Researcher: The target is a DUF3846 domain-containing protein from Actinomycetes: MSNLFRAVTIDVDGNAEAVQWDTTTGTLTHLQQAVGGLVDLVALHEHVTMWVNDEGIVKGMPMNIVATSIARGFGFTHQPYFGTAVFTGGGDEEGETLGLSEQHVEALMNLARLAQLQLA

The starting nanobody, numbered sequentially, is: EVQLVESGGGLVQAGGSLRLSCAASGSISRRHTRRWYRQAPGKQRELVASIIERGMTYYVDSVKGRFTISRDNAENTLYLQMNSLKPEDTAVYYCWDKEGYQGYIEYWGQGTQVTVSS

Predicted complex (target, then binder):
Amino acid sequence: MSNLFRAVTIDVDGNAEAVQWDTTTGTLTHLQQAVGGLVDLVALHEHVTMWVNDEGIVKGMPMNIVATSIARGFGFTHQPYFGTAVFTGGGDEEGETLGLSEQHVEALMNLARLAQLQLA
Amino acid sequence: EVQLVESGGGLVQAGGSLRLSCAASGSISRRHTRRWYRQAPGKQRELVASIIERGMTYYVDSVKGRFTISRDNAENTLYLQMNSLKPEDTAVYYCWDKEGYQGYIEYWGQGTQVTVSS
């Protein structure tokens, strides 16, 4: 039985992809693979979480201008963000990461597209 | 400014247990990744355990099942429960914390020595 989990990935070149993961055994492995290491959690909104590599600055990963732009839209303006970013839903009462709603996937894909257009 | 102070290290026989504590002071917002690192003589510092927001944990393979990272609900104290200690666990153990994300600003404790005799 599959457990469909919606997420959006945005790489450092601004390529956004809507993905669905099988998270029957949890979400951490998928998150770690997507960011290339241990994860850092940026709770942008009650229902939108951004995950990035927790050593992205120390490892010298490139700045993710699109993800930074999205985070700034949520009021996270104190620093830029680096490396691939993954967007998921919030946490449940037990601390498990939830997938994005279809509406939030669409909104994030649109925000990424708009930010990408400004990079040209 | 954040200050981190480790305690609880010491000399213990193989198979024994120790509980390390890391008291944090200063104005740290709740919920950041907190970590324990260790450094054995002549080796590079290595990540031992990490706990992030929502209670997700990571352990290096050599300590899985033996070590448990945890933190106080008030988020002022980080713990490392070390069971079934082995001589290869001998090291200076460091508490690590941060401000911001992705290593934007890092804080390190002074370290506490753990020595496991065979």

Modeller: All the structures and binding outcomes here are computational predictions, and none has been measured.

Researcher: What happens when the binder takes T to S at position 33, M to L at 56 and Y to A at 101?

Modeller: This mutant is predicted to bind more tightly and becomes the template. In CDR1, the hydroxyl at 33 switches its hydrogen bond from target D40 to D54. In CDR2, L56 rests against target L28 and W51, as methionine did. In CDR3, A101 gives up the ring's contacts with target D40, L41 and V42 but keeps the backbone hydrogen bond to Q79. Binder K98 also gains a salt bridge to target D54. No single replacement can take the credit.

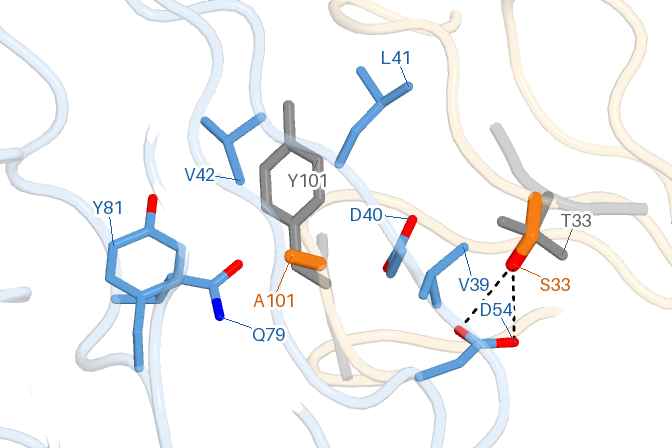
Binder Y101A and T33S near target D40, D54 and Q79, with old side chains gray, new ones orange and target residues blue. Throughout, dashed lines are the polar contacts of just the one model drawn; the discussion ignores those that don't recur across predictions.

Researcher: What about L to V at position 56 with Y to R at 58?

Modeller: The pair is expected to reduce affinity. The shorter V56 still meets target L28 but no longer reaches W51. R58 stays against target L38, though a charged side chain may suit that hydrophobic neighbor less than a ring does.

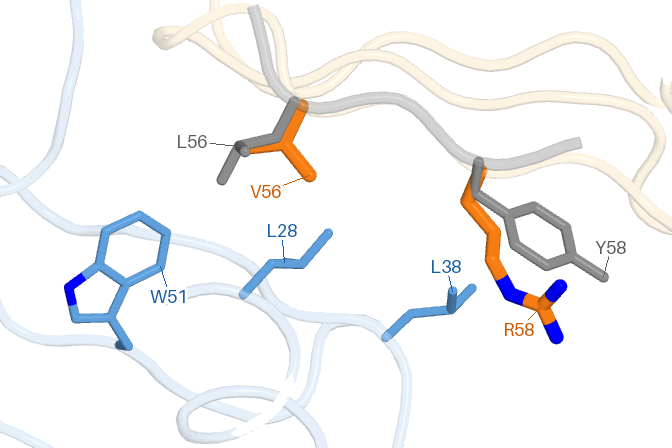
Binder L56V and Y58R with target L28, L38 and W51.

Researcher: And R to K at position 34, I to T at 52 and T to A at 57?

Modeller: Predicted binding is much weaker, with no reliable placement on the target. Of these binder residues, only I52 has a steady contact in the template, with target V39. R34 might matter indirectly by supporting the fold, but the contacts leave the size of the drop unexplained.

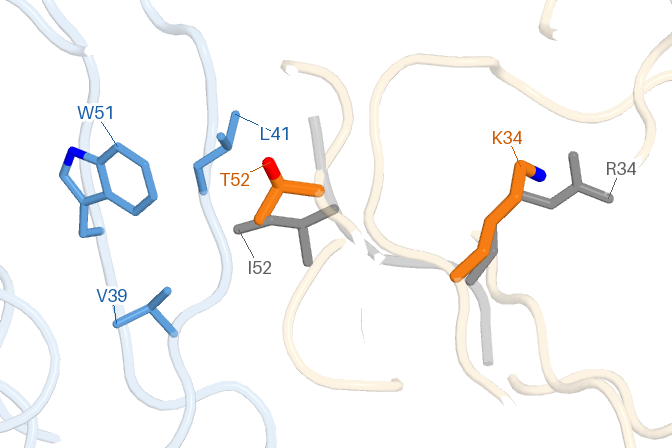
Binder I52T and R34K with target V39, L41 and W51.

Researcher: How does R to Y at position 35 fare with A to F at 101?

Modeller: Together they are expected to hurt, and the binding mode becomes uncertain. Binder R35 forms a salt bridge with target D54, which neutral tyrosine cannot supply. F101 also returns bulk beside target Q79 and Y81, so either could contribute.

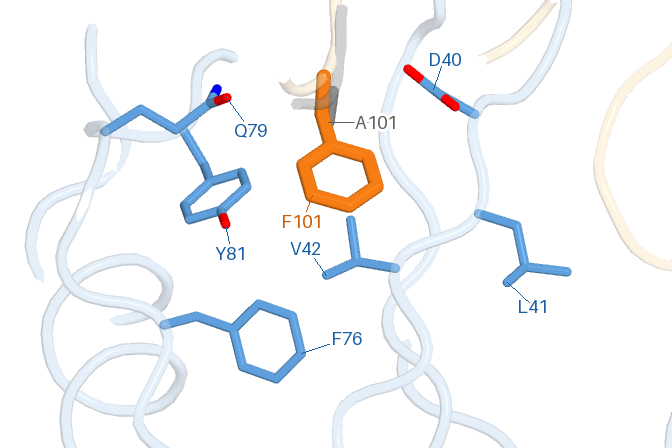
Binder A101F with target D40, L41, V42, Q79 and Y81.

Researcher: Suppose we take H to N at position 32, I to T at 52 and E to Y at 53.

Modeller: That mutant is predicted to bind more weakly. In the template, binder I52 touches target V39 and E53 touches L41, while H32 has no lasting partner. The mutant has no trustworthy pose, so the cause stays open.

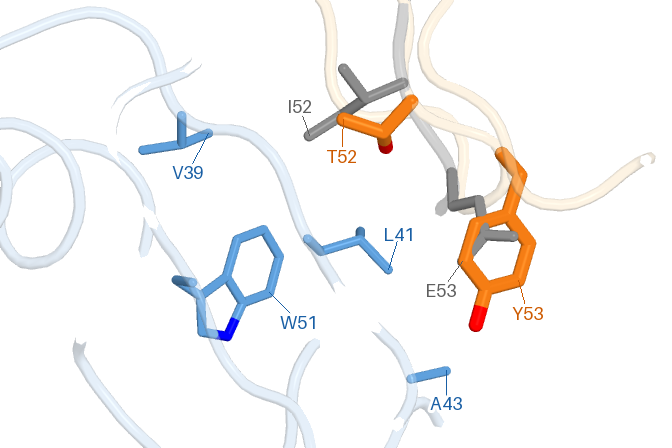
Binder I52T and E53Y with target V39, L41, A43 and W51.

Researcher: What comes of S to V at position 33 and I to N at 52?

Modeller: Affinity is expected to fall sharply, and no convincing complex emerges. Valine lacks the hydroxyl that binder S33 offers target D54, and asparagine would put a polar amide beside hydrophobic target V39. Both are plausible costs.

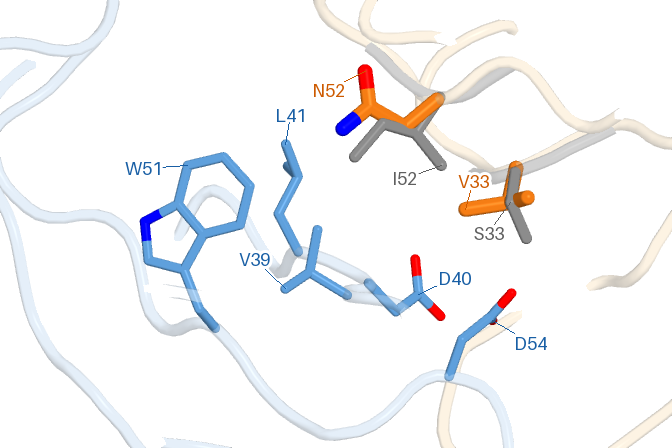
Binder I52N and S33V, laid onto the template's pose, with target V39, D40 and D54.

Researcher: Now R to K at position 35, R to D at 54 and Y to R at 104?

Modeller: These are expected to hurt, and the binder shifts on the target. K35 preserves the salt bridge to target D54. Binder R54 lies along target L41, T49 and G95 and hydrogen-bonds to T49 and T97, all of which the short, acidic replacement gives up. R104 only grazes the target, where tyrosine lay against I57, Q79 and P80.

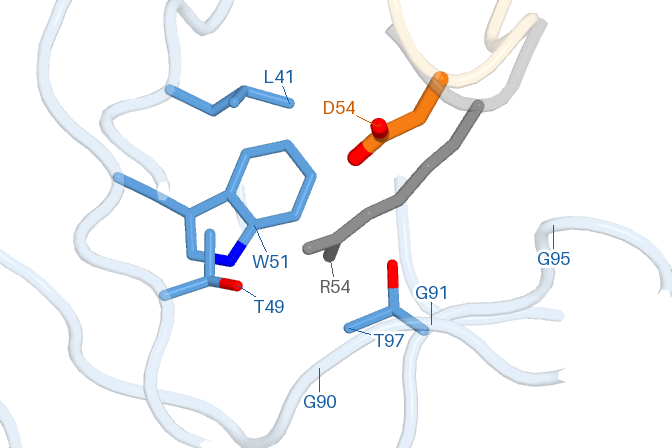
Binder R54D with target L41, T49, G95 and T97.

Researcher: What of H to N at position 32, Y to W at 58 and Q to K at 102?

Modeller: Weaker binding is predicted, without a dependable pose. Binder Q102 nestles against target V52, I57 and F82 and hydrogen-bonds to the backbone of N53 and F82. Its amide can both donate and accept hydrogen bonds, whereas lysine only donates and brings a charge. That may matter, as may the larger W58 beside target L38.

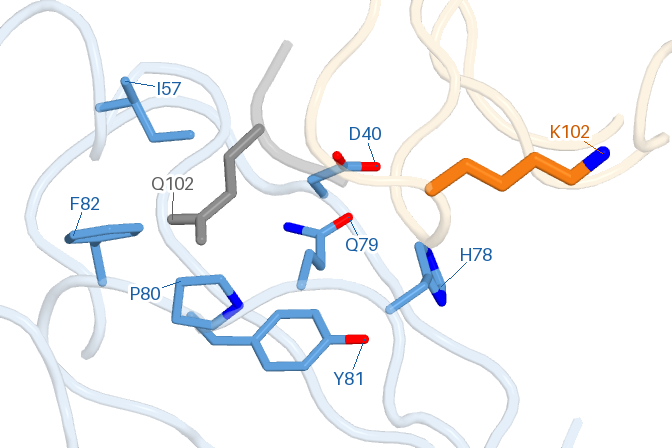
Binder Q102K, laid onto the template's pose, with target I57, Q79, Y81 and F82.

Researcher: And S to V at position 33, R to Y at 35 and Y to F at 58?

Modeller: The mutant is predicted to bind far more weakly and finds no settled position. Target D54 would lose both the hydrogen bond from binder S33 and the salt bridge from R35. That seems a likelier cause than F58, which keeps a ring for target L38.

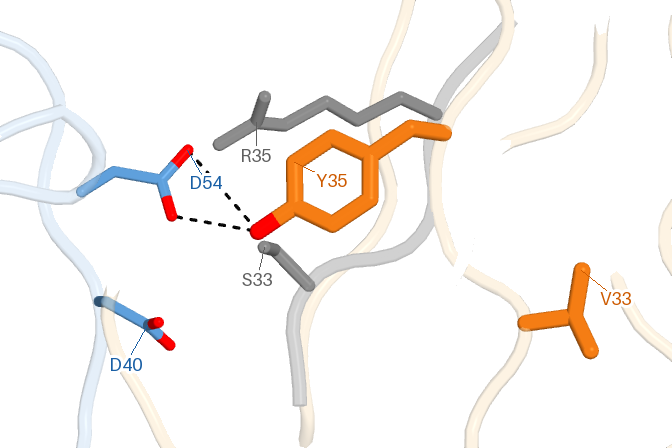
Binder R35Y and S33V with target D40 and D54.

Researcher: How about S to T at position 33, I to F at 52 and R to N at 54?

Modeller: A large loss of affinity is expected, with the docking unresolved. T33 restores the starting residue and retains a hydroxyl. F52 might crowd target V39, and N54 is probably too short to follow arginine's path along target L41 and T49.

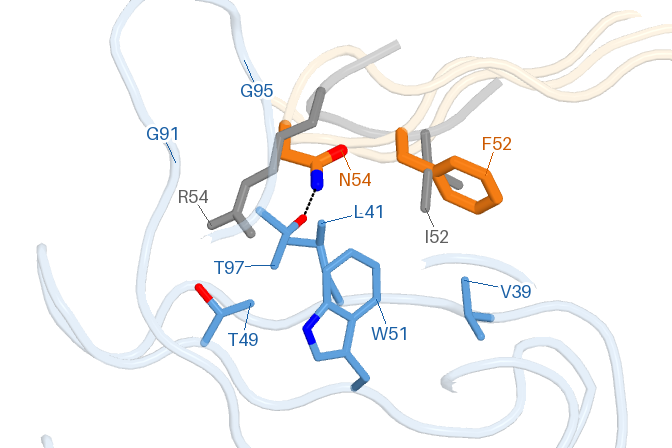
Binder R54N and I52F with target V39, L41, T49 and G95.

Researcher: What happens with I to T at position 52, L to M at 56 and A to Y at 101?

Modeller: This combination is predicted to bind more weakly. Binder Y101 recovers its contacts with target D40, L41 and V42, and M56 meets L28 and W51 as leucine does. However, T52 hardly reaches target V39, and binder Y104 loses target P80. A broader footprint at 101 does not guarantee a better prediction.

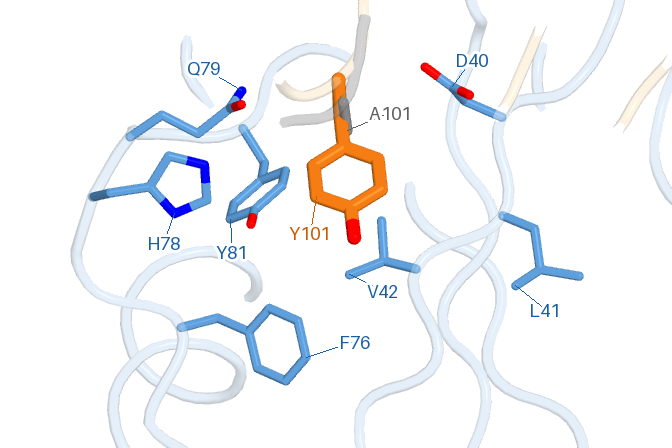
Binder A101Y with target D40, L41, V42, Q79 and Y81.

Researcher: Then Y to G at position 58, G to L at 103 and Y to F at 104?

Modeller: They are expected to hurt badly, leaving no credible pose. G58 has no side chain to cover target L38. Binder G103 only brushes target D54, but leucine there could crowd it or restrict the CDR3 backbone. F104 removes just a hydroxyl.

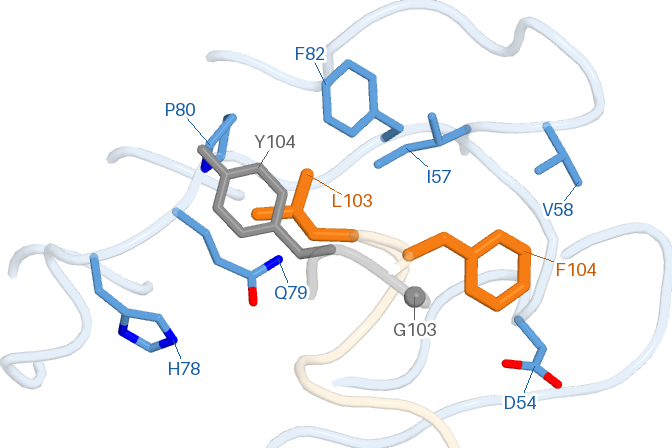
Binder Y104F and G103L with target D54, I57, Q79 and P80.

Researcher: What about I to T at position 52, T to A at 57 and Y to T at 104?

Modeller: This mutant is predicted to bind much more tightly and is the new template. Binder T52 sits against target V39, and A57 skims L28. T104 keeps target I57 while releasing Q79 and P80. Binder S33 gains hydrogen bonds to target D40 and the backbone of V39, although Q102 loses its backbone bond to D40.

The same replacements at 52 and 57 fared poorly alongside R to K at 34. That suggests the lysine was costly, T104 is helpful, or both. Perhaps a smaller residue at 104 lets the binder settle differently.

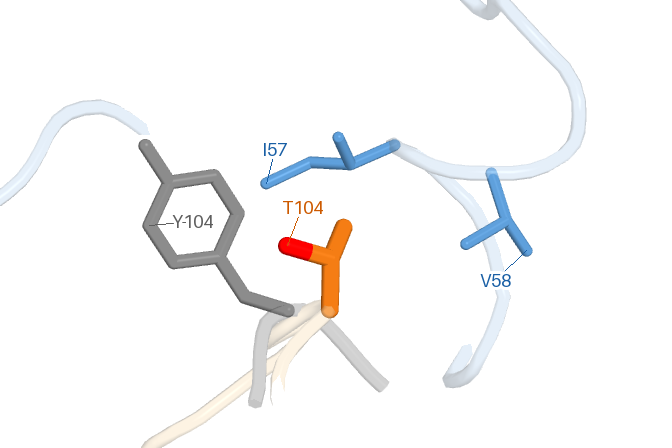
Binder Y104T, with the old binder laid onto the new pose, beside target I57 and V58.

Researcher: From there, what do R to Y at position 31, K to T at 98 and Q to V at 102 do?

Modeller: They are expected to reduce affinity greatly, and no clear binding mode remains. T98 cannot reproduce the salt bridges from binder K98 to target D40 and D54. V102 has no amide for the target backbone, and Y31 alters the residue lying against target F76.

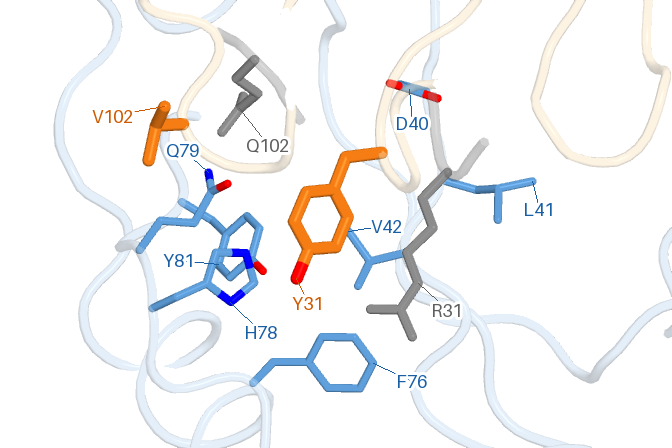
Binder Q102V and R31Y, laid onto the template's pose, with target D40, F76, Q79 and Y81.

Researcher: And R to M at position 54 with Q to L at 102?

Modeller: Much weaker binding is predicted, again with an uncertain pose. Both side chains remain fairly long, but neither can make the original hydrogen bonds, from binder R54 to target T49 and from Q102 to the backbone of target N53 and F82. Hydrophobic bulk alone seems insufficient for at least one site.

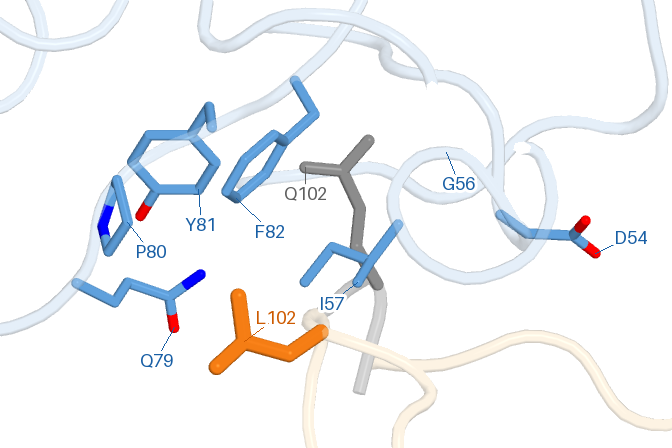
Binder Q102L with target G56, I57, Y81 and F82.

Researcher: How do A to L at position 57 and Y to V at 58 compare?

Modeller: They are expected to hurt considerably, though the local contacts persist. Binder L57 still skims target L28, and V58 meets L28 and L38. Farther away, binder R35 loses a salt bridge to target E55, and both Q102 and T104 lose target I57. The CDR2 change may be unseating CDR3.

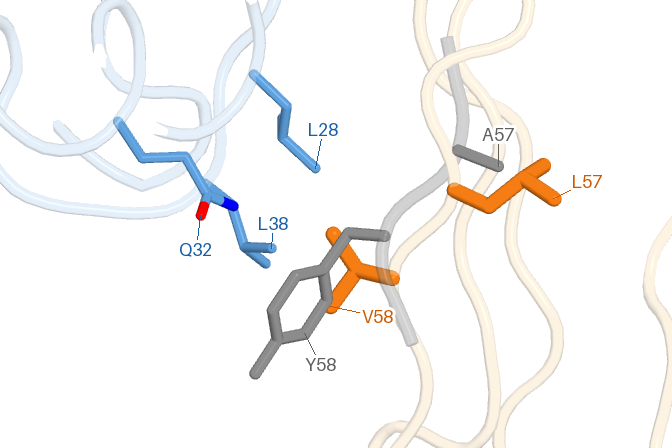
Binder Y58V and A57L with target L28, Q32 and L38.

Researcher: What follows from R to N at position 54, K to W at 98 and Q to M at 102?

Modeller: Predicted affinity drops steeply, and the binder cannot be placed with confidence. N54 shortens the reach toward target T49, W98 removes the positive charge by target D40 and D54, and M102 lacks the amide. Their separate costs cannot be told apart.

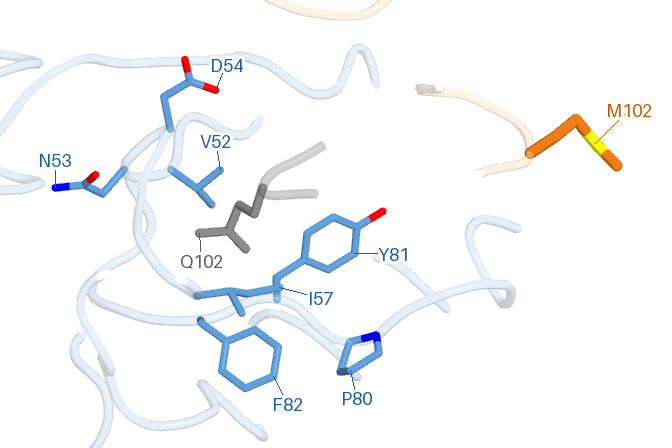
Binder Q102M, laid onto the template's pose, with target V52, N53, I57 and F82.

Researcher: Consider R to K at position 31, S to N at 33 and L to S at 56.

Modeller: This mutant is predicted to bind far more weakly. Binder K31 lets go of target F76. N33 keeps the bond to the backbone of target V39 and trades hydrogen bonds with D40 for one with D54. The small, polar S56 abandons target L28 and W51, probably a costly loss of hydrophobic contact.

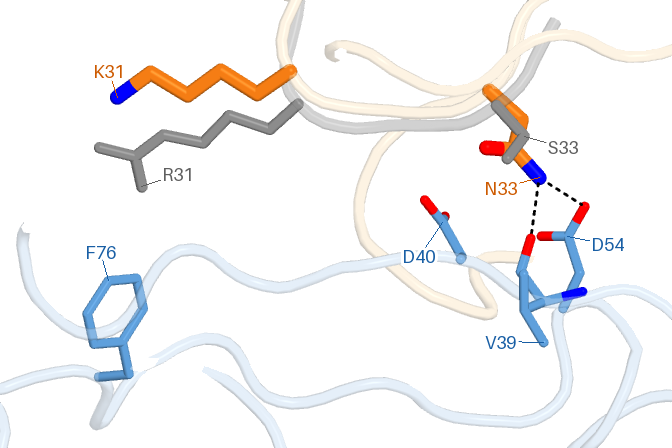
Binder S33N and R31K with target V39, D40, D54 and F76.

Researcher: And E to Y at position 53 with I to T at 105?

Modeller: The pair is expected to enhance affinity, and both are carried forward. Binder E53 only grazed target L41, and neither new residue has a steady target contact. Binder S33 now packs against target D40, but the contacts do not really explain the gain.

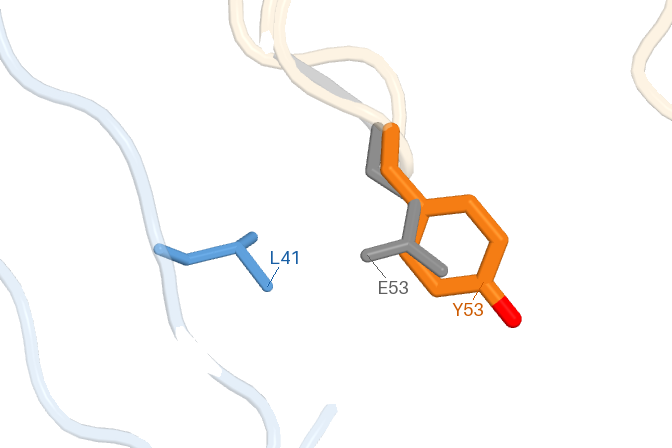
Binder E53Y with target L41.

Researcher: Which design is best overall?

Modeller: That last mutant, which has a confidently modelled interface and is predicted to bind much more tightly than the start. Its sequence is: EVQLVESGGGLVQAGGSLRLSCAASGSISRRHSRRWYRQAPGKQRELVASITYRGLAYYVDSVKGRFTISRDNAENTLYLQMNSLKPEDTAVYYCWDKEGAQGTTEYWGQGTQVTVSS

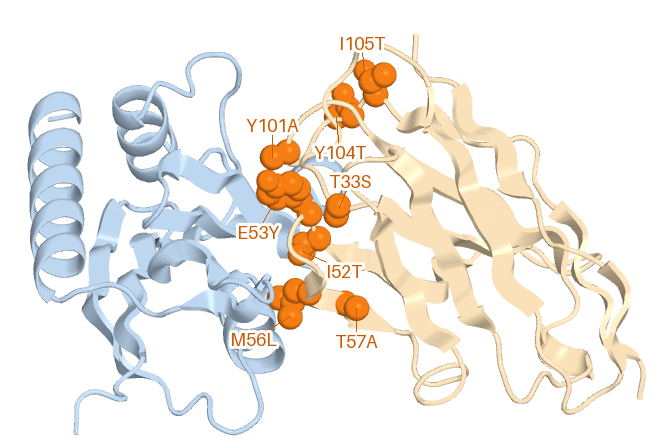
The final complex, with the target pale blue, the binder pale orange and side chains that differ from the start as orange spheres.

Researcher: What does this target want from a binder?

Modeller: The predictions favor positive charge at binder 35 and 98 facing target D54, with K98 also reaching D40, and a small hydroxyl at 33 beside those same acids. They favor Q102, whose amide bonds to the backbone of target N53 and F82, and the long R54, which spans target L41, G90 and G91 and bonds to T49. Hydrophobic contact comes from binder L56 against target L28 and W51, and from Y58 and framework L47 against target L38. Small residues appear to suit 101, which bonds to target Q79 through its backbone, and 104, beside target I57.

The predictions disfavor removing those positive charges, replacing the amide at 102, shortening 56 or exchanging Y58. Every mutant combined several replacements, so these preferences are inferences about individual positions.